# Reshaping a minibinder against a DUF1491 family protein

A tryptophan sits on a helix of the target, a DUF1491 family protein from Alphaproteobacteria, amid nonpolar side chains bordered by charged ones. An 82-residue minibinder covered this site with two helices.

Target: MSEPRLKSEIWVKAHIRICMVAGAYAVVVRKGDPDAGDILLKLNDLAGGFEVLARATDAKGARVWLRVTGPAPVKEADAEAAIARRLSRDPDLWVIEIEDRARRAFLGDPIADTSLPPGGALR

Starting binder: MNKKEKKKLKKLWKLMLELMEKFIKKYPNYAGDFKVLFYGFEYDIDSNPKEALEFLESFIKFAEQFDPNDKLLKKLKKVYYS

Structure prediction before any mutation:
């Protein structure tokens, strides 16, 4: 039980379909390992704002998506730098770009904030 | 698509939905994975049936890693492979 796994290539194919049906253009900008590669989502608001999401585990052990670029959108150069730093540590990563004005990611798991207010719980 | 094929697809859809709802309650850390496969199937079944069935097969194999003897899973497999 400790490591049930869905093949990364299948997750990516399904997720792109979900985005496209919702009217958000999505594309693989970097192919990762098809079986076990982790996934980065590059969100593009089509107005110069970007966010990068990565998988993480919250303080309660639940799977979440983390905004690795912080709570506000960043320039594309900053998003690419964040992606490059993660790729340097894990060259098997997939990078998927999703174009949506509201930076929606269409995810079945919650998105947590990278910053916590004093005394706040991880989300 | 003939009546028999449409009836089989509707049965597969219903069983897959029921099983997804059961497994996301039992295994909440994997809810996103079960959901992405179900919606991939649902969204593609009319326009891209080969890929939709690939998502269904992947759903079966993923669910088997949790409860291979689950009665709903066995029923889904019986309908799909019959």
């Amino acid at each position: 039980m400790s490591e049930p796994r869905l093949k990364s290539e299948i997750w990516v194919k399904a997720h792109i379909r979900i985005c496209m049906v919702a009217g958000a253009y999505a594309v693989v900008v970097r192919k990762g390992d098809p079986d076990a590669g982790d996934i980065l989502l590059k969100l593009n608001d089509l107005a110069g704002g970007f966010e990068v999401l990565a998988r993480a585990t919250d303080a309660k052990g639940a799977r979440v998506w983390l905004r690795v670029t912080g709570p506000a959108p960043v320039k594309e150069a900053d998003a690419e730098a964040a992606i490059a730093r993660r790729l340097s540590r894990d060259p098997d990563l997939w990078v998927i770009e999703i174009e949506d004005r509201a930076r929606r990611a269409f995810l079945g798991d919650p998105i947590a904030d990278t910053s916590l207010p004093p005394g706040g719980a991880l989300r | 698509m003939n009546k028999k094929e449409k009836k089989k697809l509707k049965k597969l859809w219903k069983l897959m939905l029921e099983l997804m709802e059961k497994f996301i309650k039992k295994y909440p850390n994997y809810a996103g994975d079960f959901k992405v496969l179900f919606y991939g199937f649902e969204y593609d079944i009319d326009s891209n049936p080969k890929e939709a069935l690939e998502f269904l097969e992947s759903f079966i194999k993923f669910a088997e890693q949790f409860d291979p003897n689950d009665k709903l899973l066995k029923k889904l497999k019986k309908v799909y492979y019959s």

All structures and binding outcomes here were predicted computationally, not measured. Each step applied the binder substitutions in its heading to the working design, the best so far.

## Methionine in place of Asn48

Asn48, in a binder loop, only grazed target Arg17. Scoring methionine there suggested better binding, and it was kept. Met48 rested against Arg17, probably because its flexible, nonpolar chain suited the arginine's hydrocarbon stem.

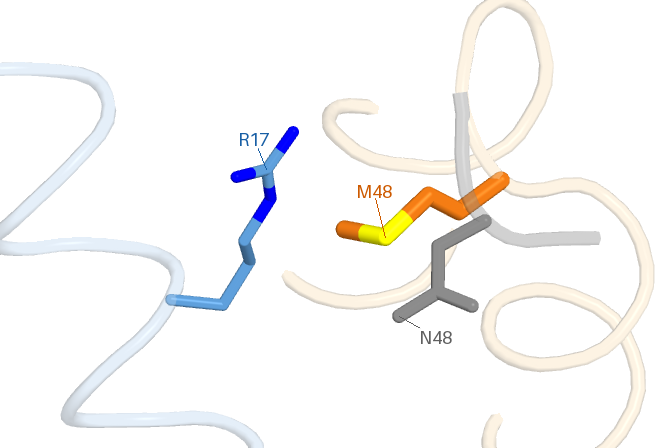
Methionine (orange) in place of Asn48 (gray), beside target Arg17 (blue). Each close-up shows one of several predicted models, with close polar atoms joined by dashes; the discussion ignores those that don't recur across predictions.

## Phenylalanine in place of Tyr30, serine of Leu37, glutamate of Asp44

In binder helix 2, Tyr30 hydrogen-bonded to target Glu3, Leu37 touched target Leu6, and Asp44 formed a salt bridge with target Arg17. With these substitutions, the modeled complex seemed far more loosely bound, so they were dropped. No reliable arrangement emerged to reveal the cause.

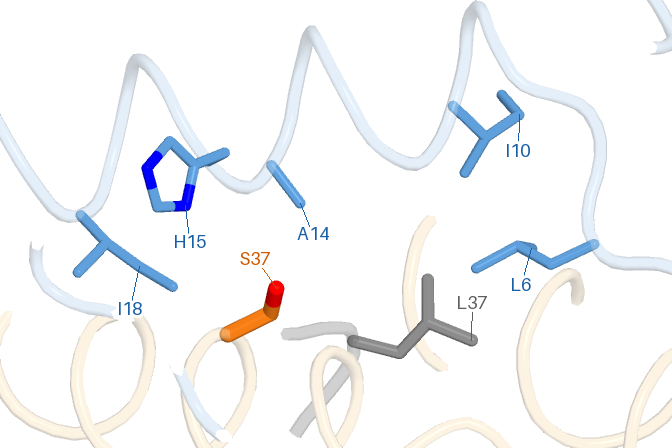
Serine in place of Leu37, overlaid on the earlier pose near target Leu6 and Ile10.

## Glutamate in place of Asn29, isoleucine of Val36, tryptophan of Phe62

Asn29 hydrogen-bonded to the target backbone at Gly61 and Arg63, Val36 lay against target Trp11, Ala14, His15 and Ile18, and Phe62, in helix 3, covered target Pro4 through Leu6. When the substitutions were modeled, the complex was greatly destabilized, and they were discarded.

Glu29 lost both bonds and Ile36 lost target His15, while Trp62 kept its neighbors. The missing bonds may have mattered, but no substitution was isolated.

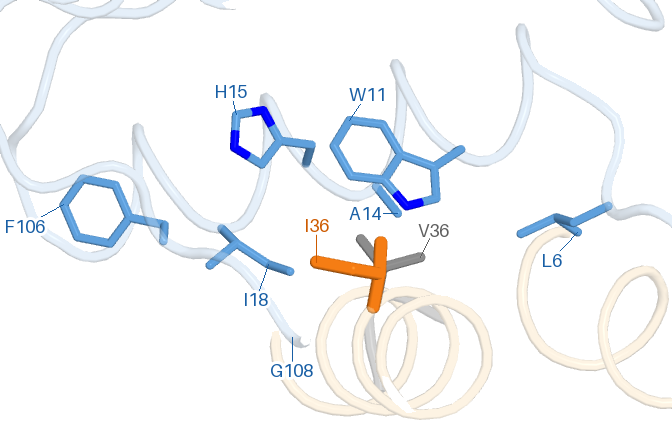
Isoleucine in place of Val36, near target Trp11, Ala14 and His15.

## Proline in place of Gly32, tryptophan of Asp44

Gly32's backbone hydrogen-bonded to target Asp109, and Asp44 paired with target Arg17. Relative to the working design, these substitutions were predicted to strongly disfavor complex formation and were rejected. The binder found no dependable placement. Proline lacks a backbone amide hydrogen and distorts helices, which could have contributed.

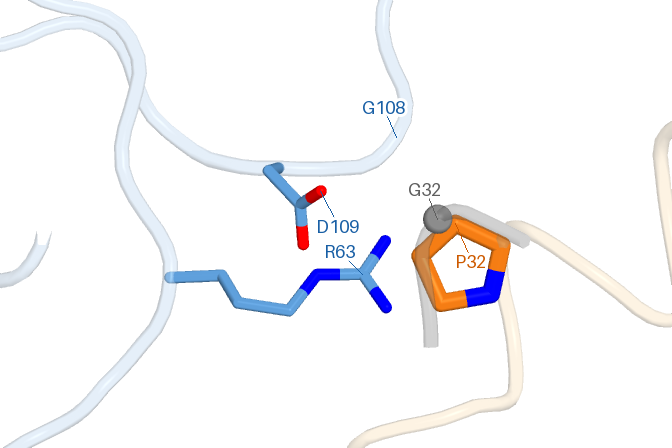
Proline in place of Gly32, near target Gly108 and Asp109.

## Glutamine in place of Tyr30, isoleucine of Phe55

Tyr30 contacted target Glu3, Pro4 and Arg63, while Phe55, in helix 3, covered target Ile10, Lys13 and Ala14. Scoring the pair suggested better binding, and both joined the working design.

Gln30 merely brushed those neighbors, and Ile55 retained only target Ala14. Binder Asp33 gained a hydrogen bond to target Leu6's backbone, but other polar links disappeared, so the contacts did not readily explain the gain.

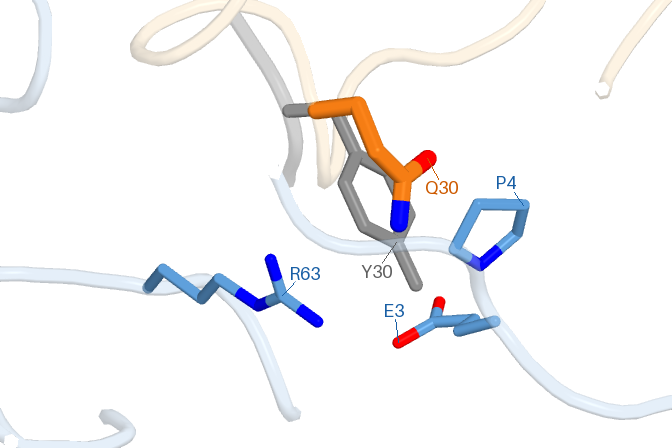
Glutamine in place of Tyr30, near target Glu3, Pro4 and Arg63.

## Threonine in place of Val36, alanine of Leu37, leucine of Phe66

Val36 touched target Trp11, Ala14 and His15, Leu37 met target Leu6, and Phe66 met target Pro4. With these substitutions, the predicted complex seemed more tightly bound, and all were carried forward.

Each position kept its partners, while binder Asp33 gained a salt bridge to target Arg55 and binder Ile55 reached target Ile10. Less bulk may have let the helices settle better.

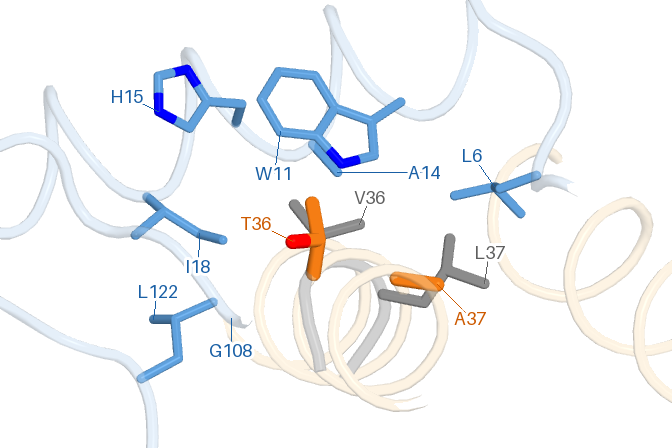
Threonine in place of Val36 and alanine in place of Leu37, near target Leu6, Trp11 and His15.

## Serine in place of Thr36, alanine of Glu54

Thr36 sat against target Trp11, Ala14 and His15, and Glu54, in helix 3, formed a salt bridge with target Lys13. When this pair was modeled, the complex was sharply destabilized, and neither stayed.

Ser36 hydrogen-bonded to target Trp11 but lost the other two neighbors, and Ala54 made no lasting contact. Losing a methyl group, a charge or both probably outweighed the new bond.

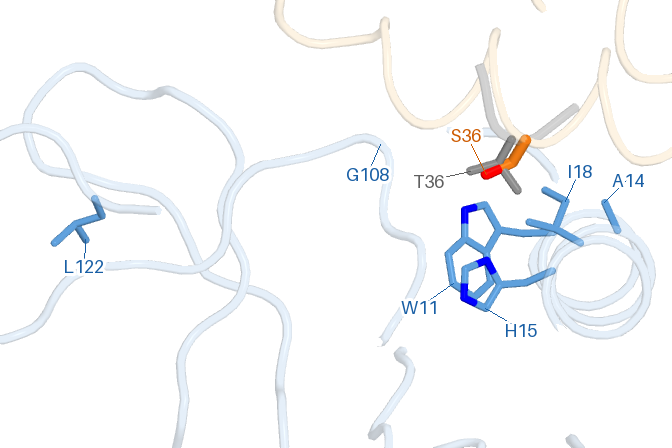
Serine in place of Thr36, near target Trp11, Ala14 and His15.

## Methionine in place of Ile55

Ile55 rested on target Ile10 and Ala14. Relative to the working design, methionine was predicted to disfavor complex formation, so isoleucine remained. Met55 touched the same residues, leaving the loss unexplained by contacts. Perhaps a compact, branched chain fitted better than a flexible one.

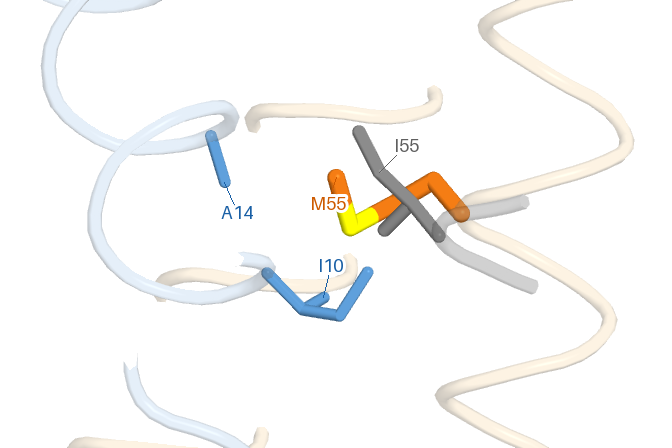
Methionine in place of Ile55, beside target Ile10 and Ala14.

## Arginine in place of Tyr39, phenylalanine of Ser58

Tyr39, in helix 2, touched target Ile18 and Leu122, and Ser58, in helix 3, touched target Ile10. Scoring the substitutions suggested much poorer binding, and they were dropped.

Arg39 kept only target Ile18, Phe58 met target Arg5 and Leu6 instead, and binder Tyr43 and Ile55 lost contacts along the target helix. The added ring may have wedged the surfaces apart.

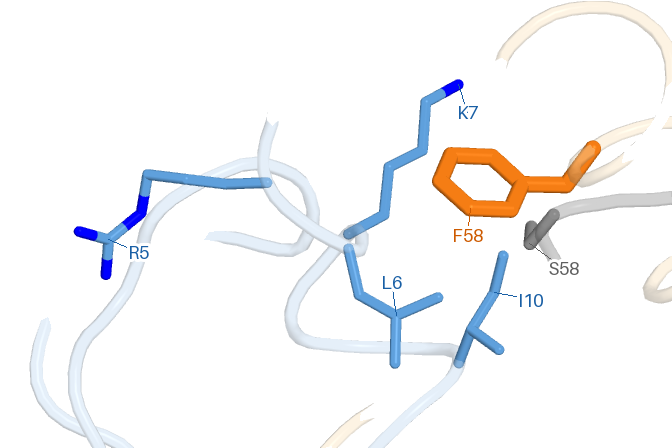
Phenylalanine in place of Ser58, near target Arg5, Leu6 and Ile10.

## Tryptophan in place of Asn29, valine of Lys35

Asn29 hydrogen-bonded to target Glu3, Gly61 and Arg63, and Lys35 lay against target Leu122 and Arg123. With this pair, the modeled complex seemed more loosely bound, and the working design stood.

Trp29 leaned on target Glu3, Arg5 and Arg63 without hydrogen bonds, and Val35 touched target Gly108. Bulk may have been a poor exchange for polar links to these loops.

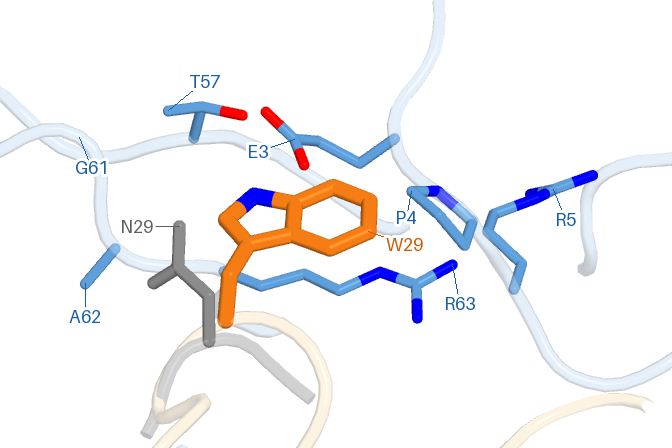
Tryptophan in place of Asn29, near target Glu3, Arg5 and Arg63.

## Glycine in place of Ser58

Ser58 contacted target Ile10. When glycine was modeled there, the complex was essentially unaffected, and serine was retained. Gly58 only skimmed target Leu6 and Ile10, suggesting that the serine side chain contributed little.

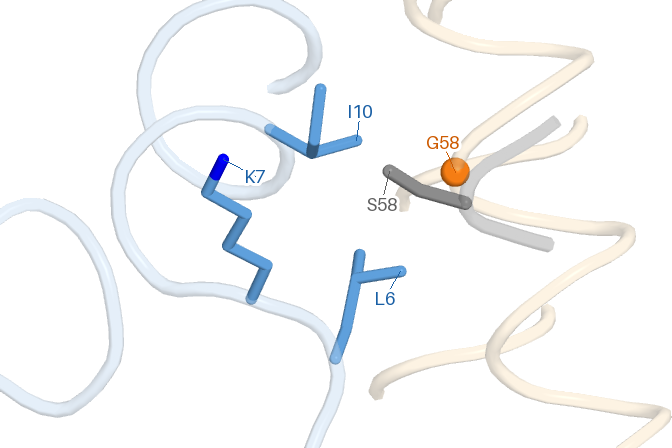
Glycine in place of Ser58, near target Leu6, Lys7 and Ile10.

## Tyrosine in place of Gln30, valine of Thr36

Gln30 hydrogen-bonded to target Glu3, and Thr36 touched target Trp11, Ala14 and His15. Relative to the working design, restoring both starting residues was predicted to strongly disfavor complex formation, so neither returned.

Tyr30 added contacts with target Pro4 and Arg63, and Val36 kept threonine's partners. However, binder Asn29 and Asp33 lost hydrogen bonds to target Arg63 and Leu6, respectively. Extra local contact may have come at the neighbors' expense.

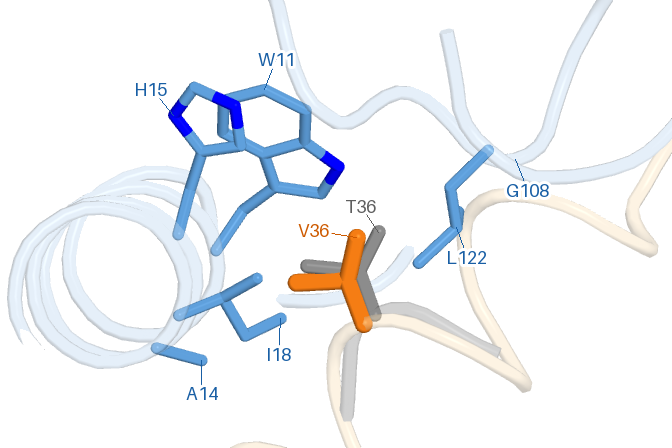
Valine in place of Thr36, near target Trp11, Ala14 and His15.

## Isoleucine in place of Asp44, lysine of Ile45

Asp44 formed a salt bridge with target Arg17, while Ile45 had no persistent target partner. Scoring the pair suggested better binding, and both were adopted.

Ile44 lay against Arg17, binder Met48 regained contact with it, and Lys45 stayed off the interface. Nonpolar cover for the arginine's stem may have outweighed the lost bridge, though the substitutions were not separated.

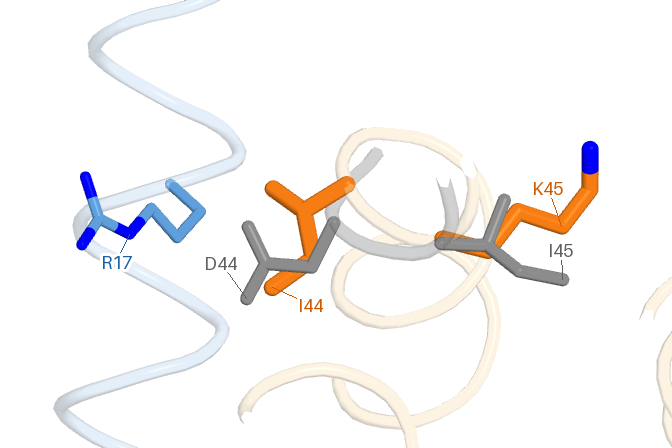
Isoleucine in place of Asp44 and lysine in place of Ile45, with target Arg17.

## Methionine in place of Gly40, isoleucine of Ser58, methionine of Phe59

Gly40 grazed target Ala14 and Ile18, Ser58 touched target Ile10, and Phe59 scarcely reached target Leu6. With these substitutions, the computed complex seemed far more loosely bound, and all were discarded.

The binder shifted. Met40 met target Ile18 and Ala22, Ile58 moved to target Ala14 and Arg17, and Met59 held no contact. Enlarging two small, target-facing residues plausibly forced the move.

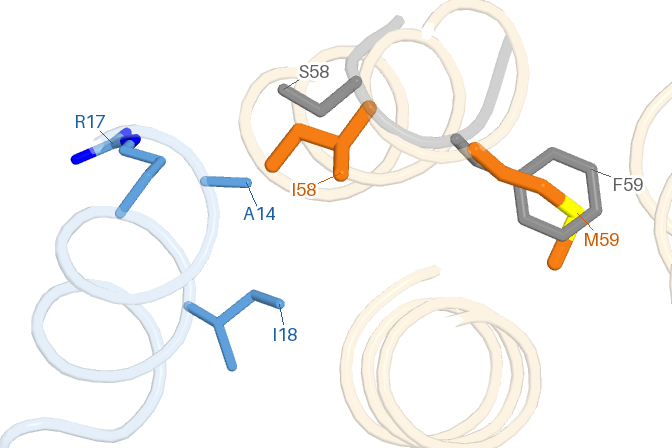
Isoleucine in place of Ser58 and methionine in place of Phe59, with the old binder overlaid on the new pose near target Ala14, Arg17 and Ile18.

## Valine in place of Ala37

Ala37 touched target Leu6. When valine was modeled there, the complex was destabilized, so alanine stayed. Val37 still met Leu6, but binder Gly32 lost its hydrogen bond to target Asp109. The branched side chain may have nudged helix 2 out of position.

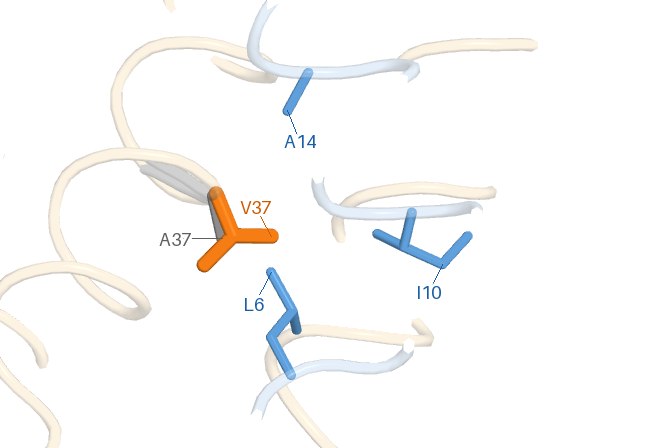
Valine in place of Ala37, near target Leu6, Ile10 and Ala14.

## Tyrosine in place of Asp33, glutamine of Met48

Asp33 formed salt bridges with target Arg5 and Arg55 and hydrogen-bonded to target Leu6's backbone, while Met48 rested on target Arg17. Relative to the working design, the pair was predicted to strongly disfavor complex formation and was rejected.

Tyr33 spread over target Arg5, Leu6, Trp11 and Arg63 and hydrogen-bonded to target Arg55, as Gln48 did to target Arg17. These contacts apparently could not replace the charge pairing and methionine packing.

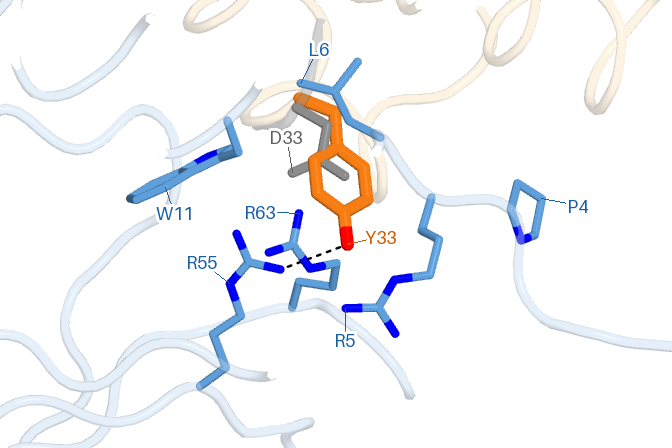
Tyrosine in place of Asp33, near target Arg5, Leu6 and Arg55.

## The resulting design

The best design emerged from the thirteenth step and was predicted to bind far better than the start. It carried Gln30, Thr36, Ala37, Ile44, Lys45, Met48, Ile55 and Leu66.

Final binder: MNKKEKKKLKKLWKLMLELMEKFIKKYPNQAGDFKTAFYGFEYIKDSMPKEALEILESFIKFAEQLDPNDKLLKKLKKVYYS

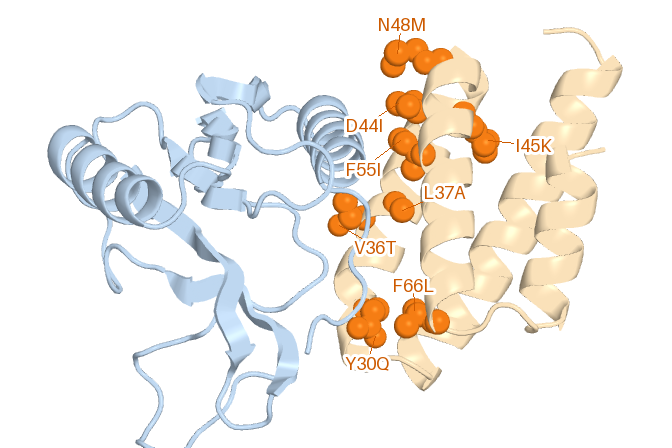
The final complex, with the target pale blue, the binder pale orange and substituted side chains as orange spheres.

## What this target wants

The predictions favored a polar anchor on binder helix 2: Asn29, Gln30 and the Gly32 backbone hydrogen-bonding to target loops, and Asp33 pairing with target Arg5 and Arg55. At the center they favored compact side chains, with Thr36 against target Trp11, Ala37 against target Leu6, and Ile55 against target Ile10 and Ala14.

Around target Arg17, the preferred arrangement combined nonpolar binder Ile44 and Met48 with acidic Glu51, while binder Glu54 paired with target Lys13. Binder Tyr39 and Tyr43 covered target Ile18, and binder Phe62 and Leu66 covered target Pro4.

Single substitutions argued against valine at binder position 37 and methionine at 55. Less certainly, because they were tested in combinations, the predictions disfavored bulk at binder positions 40 and 58, proline at 32, replacing Asn29, and removing the acids at 33 and 54.